The starting design was a nanobody of 118 residues, modelled against the helices of a WXG100 family type VII secretion target from Mycobacteriaceae. All structures and outcomes described here were predicted computationally, and none was measured.

Target sequence: MTVLHARFSEMIAAAERLIQGSEAVKSRYGSTKTDVEQLLQGSWKGIAPEVHTELWEDWDEGFELVQTAMTEMAMKIIAAAKDFRRASSEL

Starting nanobody: EVQLQASGGGLVQPGGSLRLSCAASGIILSDALVSWYRQAPGKQREVVATIFINGKTIYQDSVEGRFTISRDMAKNTVYLQMNSLKPEDTAVYFCNADLTDENGRSYWGQGTQVTVSS

This is the structural model for those sequences.
Amino acid sequence: MTVLHARFSEMIAAAERLIQGSEAVKSRYGSTKTDVEQLLQGSWKGIAPEVHTELWEDWDEGFELVQTAMTEMAMKIIAAAKDFRRASSEL
Amino acid sequence: EVQLQASGGGLVQPGGSLRLSCAASGIILSDALVSWYRQAPGKQREVVATIFINGKTIYQDSVEGRFTISRDMAKNTVYLQMNSLKPEDTAVYFCNADLTDENGRSYWGQGTQVTVSS
Repeated sequence: MTVLHARFSEMIAAAERLIQGSEAVKSRYGSTKTDVEQLLQGSWKGIAPEVHTELWEDWDEGFELVQTAMTEMAMKIIAAAKDFRRASSEL
Repeated sequence: EVQLQASGGGLVQPGGSLRLSCAASGIILSDALVSWYRQAPGKQREVVATIFINGKTIYQDSVEGRFTISRDMAKNTVYLQMNSLKPEDTAVYFCNADLTDENGRSYWGQGTQVTVSS
């Protein structure tokens, strides 16, 4: 009797949670970056600042790729939800 | 009876802007998942932008930063502001609203043609 099915509303909620999670991660990343930059400006006097800057730029690029992937996943979940609801309304 | 009326399409030059409108009657758009789709000749219909019930928005990568979906609750209307238009944006644009409750349905507006050509 009980069959595990994802309902339309549950799939849309999952996509919403994915987007909310993406935004929360972005906010935390931005806060962490600001804190680290303040620490380095106050305490960093060596040549290594260029190395830290390059690493931070690499992180920024990788982070943006992750954000894009999470958005694409949310869009795919929504598309699947619409297809599932359409198929379920058929005989 | 639910009706969605999409409008605001037209012919523009590359780099131009258009604002599409999707006005609804018989349904409250702020209670629905609302999306803009587009379909170019010979291609599959694709989602361009979505606004969730909670107001969050997501965009197809190719339009991120150029297009903005928004809604006006007082007018029961959803908009797509399209800036920096490119020939690749040429398509028929459709608005779609999905009610998310257990008996929810999907509603589609008529398409509005957007042509970006020099």

Numbering is sequential along each chain and follows no antibody scheme. The binder's Leu33 (CDR1), Val47 (framework), Phe52 and Ile58 (CDR2) and Thr100 (CDR3) covered a hydrophobic target surface that included Phe8, Ile12, Ile19, Met75 and Ile78. Binder Lys56 paired with target Glu23, and binder Asp98 with target Lys82 and Arg85. Each candidate was made by mutating the best design so far, termed the parent.

## Candidate 1: Phe52Tyr

Phe52Tyr added a hydroxyl to a ring that rested against target Ile12, Ala15, Glu16 and Ile78. The candidate was a far poorer predicted binder and could not be placed reliably. This largely nonpolar site may have lacked room for the hydroxyl.

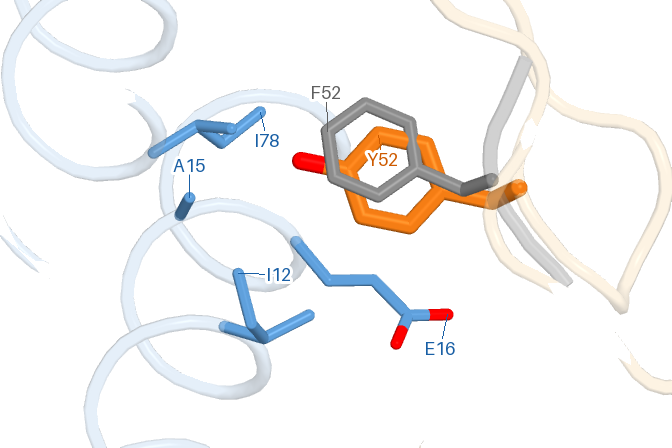
Phe52Tyr, with the old side chain in gray, the new one in orange, and target Ile12, Ala15, Glu16 and Ile78 in blue. The close-ups each come from a single predicted structure, whose polar contacts are dashed; the discussion ignores those that don't recur across predictions.

## Candidate 2: Tyr59Asp, Asp98Asn, Ser106Asp

Binder Asp98 lay against target Phe8 and formed salt bridges with Lys82 and Arg85. Tyr59 only grazed target Thr71 and Met75, as Ser106 did Arg85. The combination was far inferior by the score, with no dependable pose. Neutralizing Asp98 was a plausible cause, although it was not tested alone.

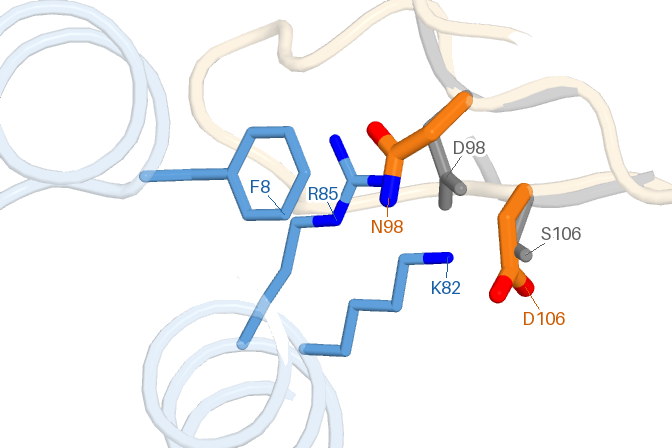
Asp98Asn and Ser106Asp, superimposed on the parent's pose, with target Phe8, Lys82 and Arg85.

## Candidate 3: Ile58Leu

Ile58Leu moved the branch point of a side chain packed against target Ile19 and Met75. Predicted binding was essentially unchanged, and the parent was kept. Leucine retained both partners and also reached Thr71 and Ala74, suggesting that either aliphatic shape suited this patch.

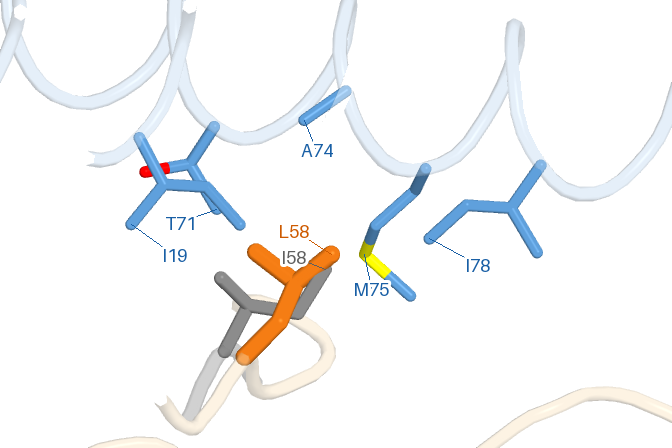
Ile58Leu with target Ile19, Thr71, Ala74, Met75 and Ile78.

## Candidate 4: Ser106Glu

In CDR3, Ser106 made only marginal contact with target Arg85. Its replacement by glutamate scored about level with the parent and was not adopted. A salt bridge to target Lys82 appeared, perhaps offset by the loss of the backbone hydrogen bond from binder Leu99 to Arg85.

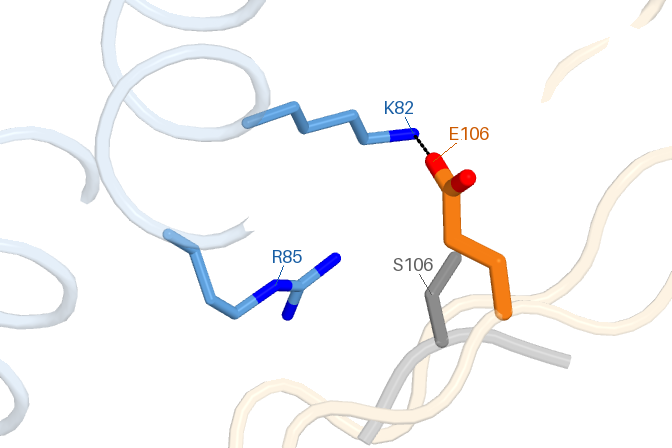
Ser106Glu beside target Lys82 and Arg85.

## Candidate 5: Ser35Phe, Tyr59His, Gly104Ser

Binder Ser35 brushed target Lys82, Tyr59 skirted Thr71 and Met75, and the Gly104 backbone hydrogen-bonded to Arg85. With all three replaced, the modelled interface deteriorated sharply and no credible pose remained. A bulky ring near Lys82 may have interfered, but the effects could not be separated.

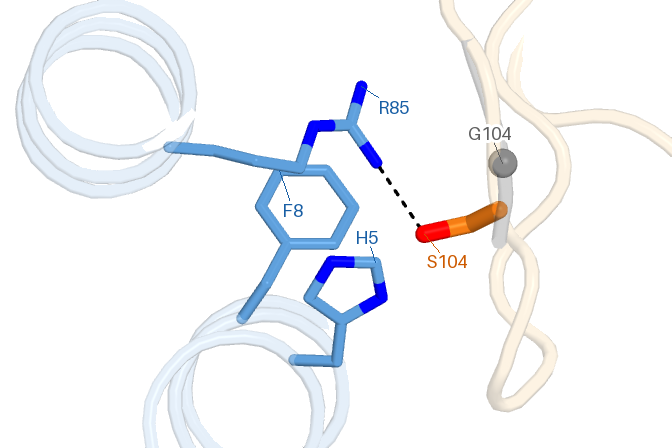
Gly104Ser with target His5, Phe8 and Arg85.

## Candidate 6: Leu33Glu

Leu33Glu introduced a charge where leucine had packed against target Ile12. It was predicted to destabilize the complex severely, leaving the binder's position uncertain. A carboxylate is costly to remove from water, and this nonpolar contact probably offered little compensation.

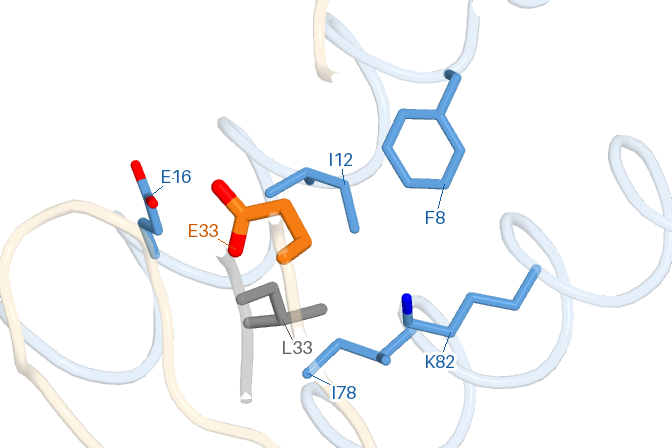
Leu33Glu among target Phe8, Ile12, Glu16, Ile78 and Lys82.

## Candidate 7: Asn96Thr, Gly104Ser, Ser106Pro

Within CDR3, Asn96 hydrogen-bonded to target Lys82, while the Gly104 backbone bonded to target Arg85, which Ser106 lightly touched. The triple mutant proved far inferior by the score and had no reliable pose. Replacing a glycine and introducing a proline may together have distorted the loop, though no single mutation could be blamed.

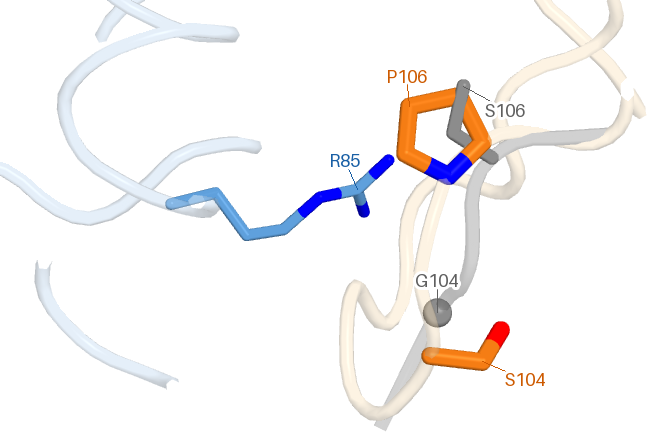
Gly104Ser and Ser106Pro, overlaid on the parent's pose, near target Arg85.

## Candidate 8: Phe52Trp

Phe52Trp enlarged the ring seated on target Ile12, Ala15, Glu16 and Ile78. A much poorer predicted binder resulted, without a well-defined placement. Together with the tyrosine result, this suggested a site closely fitted to phenylalanine.

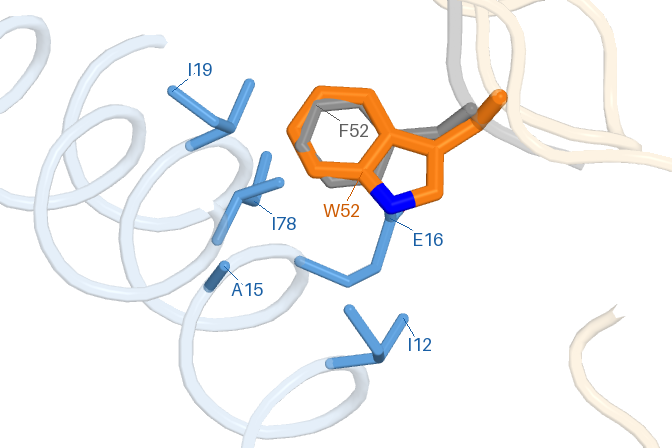
Phe52Trp with target Ile12, Ala15, Glu16, Ile19 and Ile78.

## Candidate 9: Ser35His, Asn54Phe, Thr100Val

Binder Thr100 leaned on target Phe8, whereas Ser35 scarcely reached Lys82 and Asn54 only skimmed Glu16 and Gln20. The modelled interface deteriorated greatly, and no trustworthy contacts could be assigned. Rings at the two small polar positions may have caused crowding, but a contribution from valine could not be excluded.

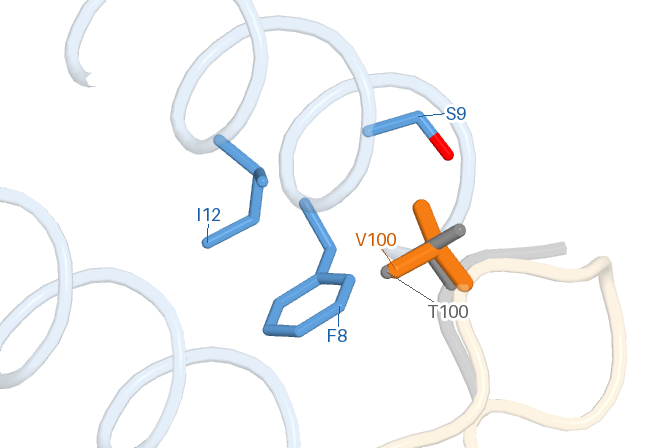
Thr100Val beside target Phe8, Ser9 and Ile12.

## Candidate 10: Lys56Gln, Asn96Asp, Ser106Gly

Binder Lys56 lay along target Gln20 and formed a salt bridge with Glu23, Asn96 hydrogen-bonded to Lys82, and Ser106 grazed Arg85. The candidate was comparable by the score, so the parent stood.

Gln56 contacted target Ile19 instead, and Gly106 stayed peripheral. Asp96 formed salt bridges with target Lys82 and Arg86, the latter also engaging binder Asp98 and Trp108. Binder Tyr37 still touched Lys82 but lost its hydrogen bond. Gains and losses appeared to cancel.

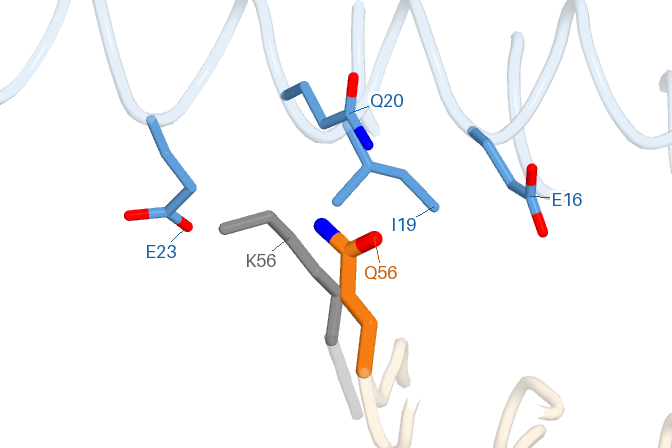
Lys56Gln with target Glu16, Ile19, Gln20 and Glu23.

## Candidate 11: Tyr59Leu

Tyr59Leu removed a CDR2 ring at the fringe of target Thr71 and Met75. It made no appreciable difference to predicted binding and was not retained. Leucine touched the same residues just as faintly, implying that the ring contributed little.

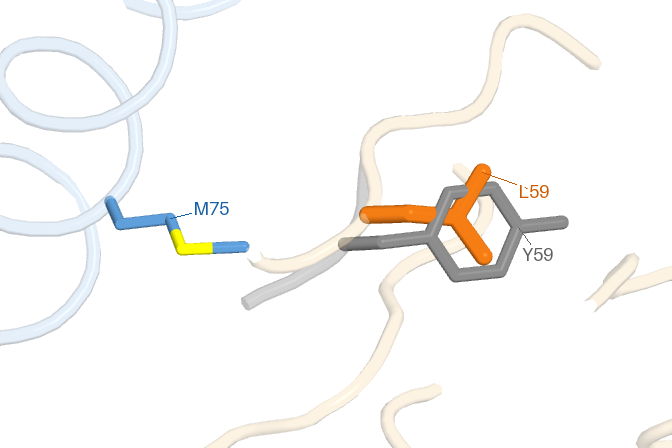
Tyr59Leu near target Met75.

## Candidate 12: Ile58Glu, Asp98Glu, Arg105Glu

Binder Ile58 covered target Ile19 and Met75, Asp98 engaged Phe8, Lys82 and Arg85, and Arg105 only just reached Arg85. The three glutamates were predicted to destabilize the complex greatly, and no convincing pose emerged. Charge on the hydrophobic patch was a likely contributor, although lengthening Asp98 could also have disturbed its salt bridges.

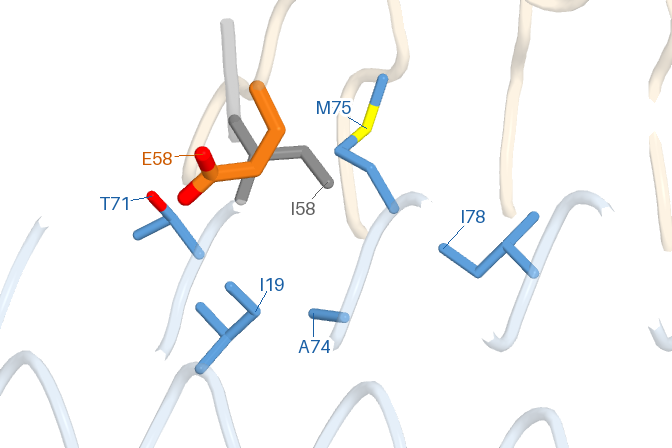
Ile58Glu with target Ile19, Thr71, Ala74, Met75 and Ile78.

## Candidate 13: Leu33Gly

Leu33Gly deleted the side chain that met target Ile12. By the score, this candidate was far inferior, and its placement was unresolved. Glycine presumably left a gap in the hydrophobic packing and may have loosened CDR1.

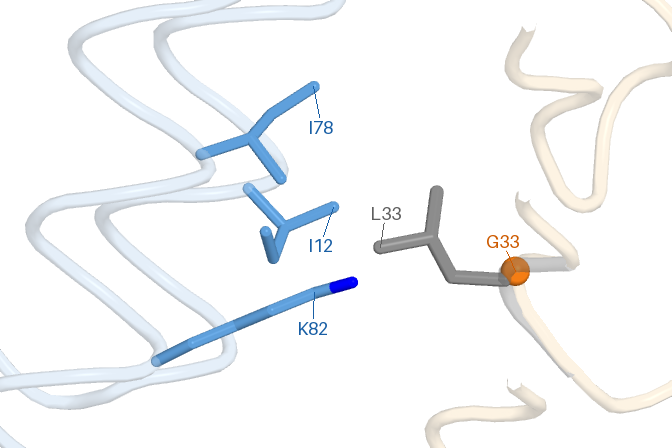
Leu33Gly, laid onto the parent's pose, with target Ile12, Ile78 and Lys82.

## Candidate 14: Leu33Met

Leu33Met substituted a longer, unbranched hydrophobic chain at the same contact with target Ile12. It gave a poorer predicted binder, though the decline was smaller than with glutamate or glycine. Methionine kept Ile12 and added target Ile78, so the contacts did not explain the result. Its greater flexibility may have carried a cost.

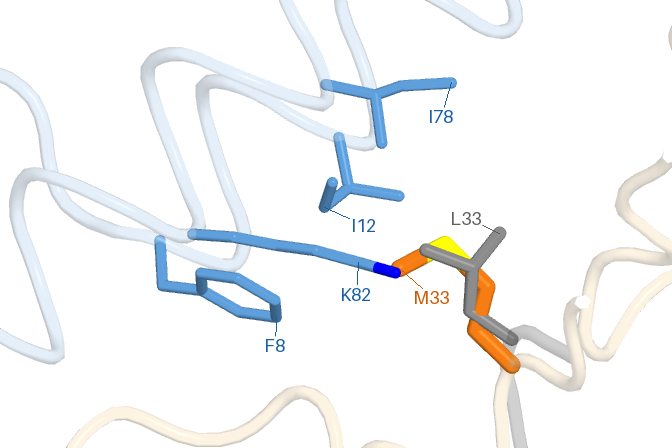
Leu33Met among target Phe8, Ile12, Ile78 and Lys82.

## Candidate 15: Thr100Met

In the parent, still the starting design, Thr100 rested on target Phe8. With methionine there, the modelled interface improved, and this candidate became the parent. Met100 spanned target Phe8, Ser9 and Ile12, probably because its length let it cover nonpolar surface beyond the reach of a short, branched residue.

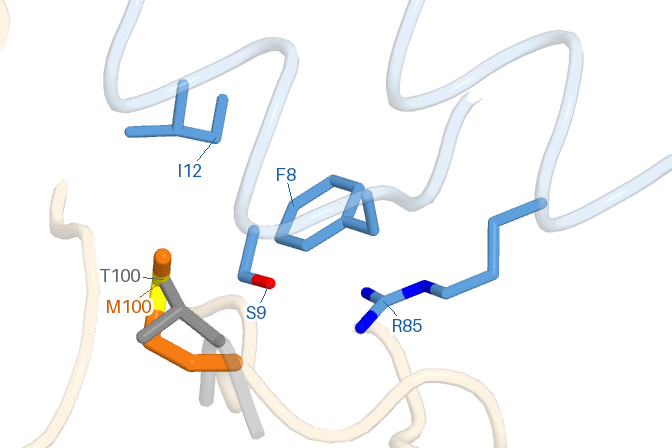
Thr100Met with target Phe8, Ser9, Ile12 and Arg85.

## Candidate 16: Asn54Ser

Asn54Ser shortened a CDR2 side chain that hardly engaged target Glu16 and Gln20. The candidate was superior by the score and was carried forward with Met100. Ser54 hydrogen-bonded to Glu16, and binder Lys56 gained contact with target Ile19. These gains apparently outweighed the loss of contacts that binder Glu102 had made with target Phe8 and Ser9 in the parent.

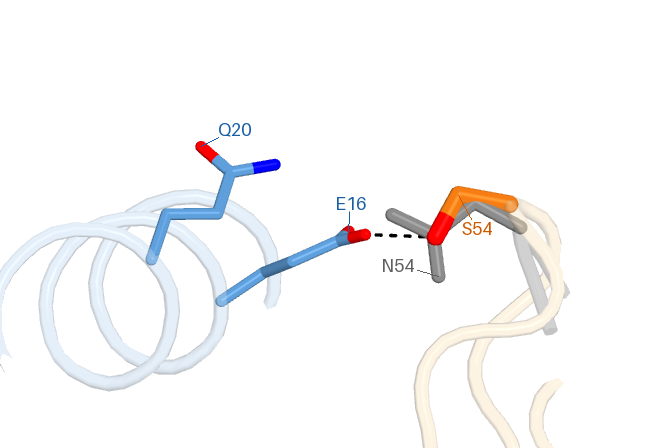
Asn54Ser beside target Glu16 and Gln20.

## Candidate 17: Ser35Glu, Leu99Pro, Gly104Ala

In this parent, Ser35 hydrogen-bonded to target Lys82, and the backbones of Leu99 and Gly104 bonded to target Arg85. Together, the mutations were predicted to stabilize the complex, and all were retained.

Glu35 formed a salt bridge with Lys82, while Pro99 and Ala104 preserved the backbone bonds. Binder Asp61 gained packing and a hydrogen bond with target Thr68, and binder Glu102 again bonded to the Phe8 backbone. Charge pairing and a stiffer CDR3 may both have helped, but neither was isolated.

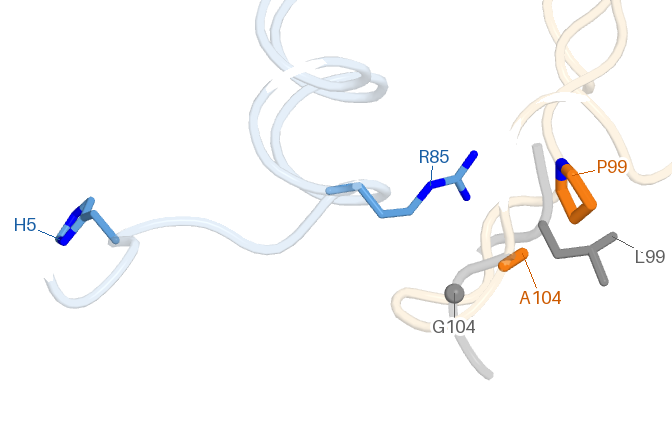
Leu99Pro and Gly104Ala with target His5 and Arg85.

## The resulting design and the target's preferences

Candidate 17 was the best design overall, carrying Ser35Glu, Asn54Ser, Leu99Pro, Thr100Met and Gly104Ala. It was a far better predicted binder than the starting design, and its interface was modelled with confidence.

Final sequence: EVQLQASGGGLVQPGGSLRLSCAASGIILSDALVEWYRQAPGKQREVVATIFISGKTIYQDSVEGRFTISRDMAKNTVYLQMNSLKPEDTAVYFCNADPMDENARSYWGQGTQVTVSS

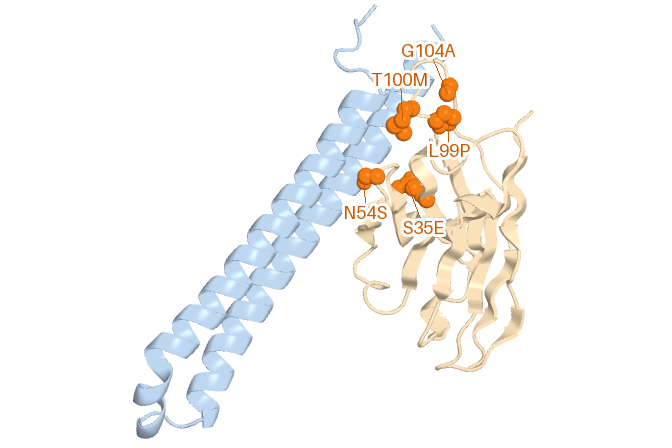
The final complex, with the target in pale blue, the binder in pale orange and the mutated side chains as orange spheres.

The predictions favored closely fitted nonpolar side chains over the target's hydrophobic surface: leucine at binder position 33, phenylalanine at 52, isoleucine or leucine at 58, and methionine at 100. Around this core they favored complementary polar groups. Binder Ser54 and Lys56 met target Glu16 and Glu23, while binder Glu35, Tyr37, Asn96 and Asp98 surrounded target Lys82. Asp98 and the CDR3 backbone held target Arg85.

Binder positions 59 and 106 tolerated the single mutations tested, without benefit. The clearest changes to avoid were a larger ring at 52 and an acidic or absent side chain at 33. Rings at 35, an acid at 58 and replacement of Asp98 were also suspect, although that evidence came only from combined mutations.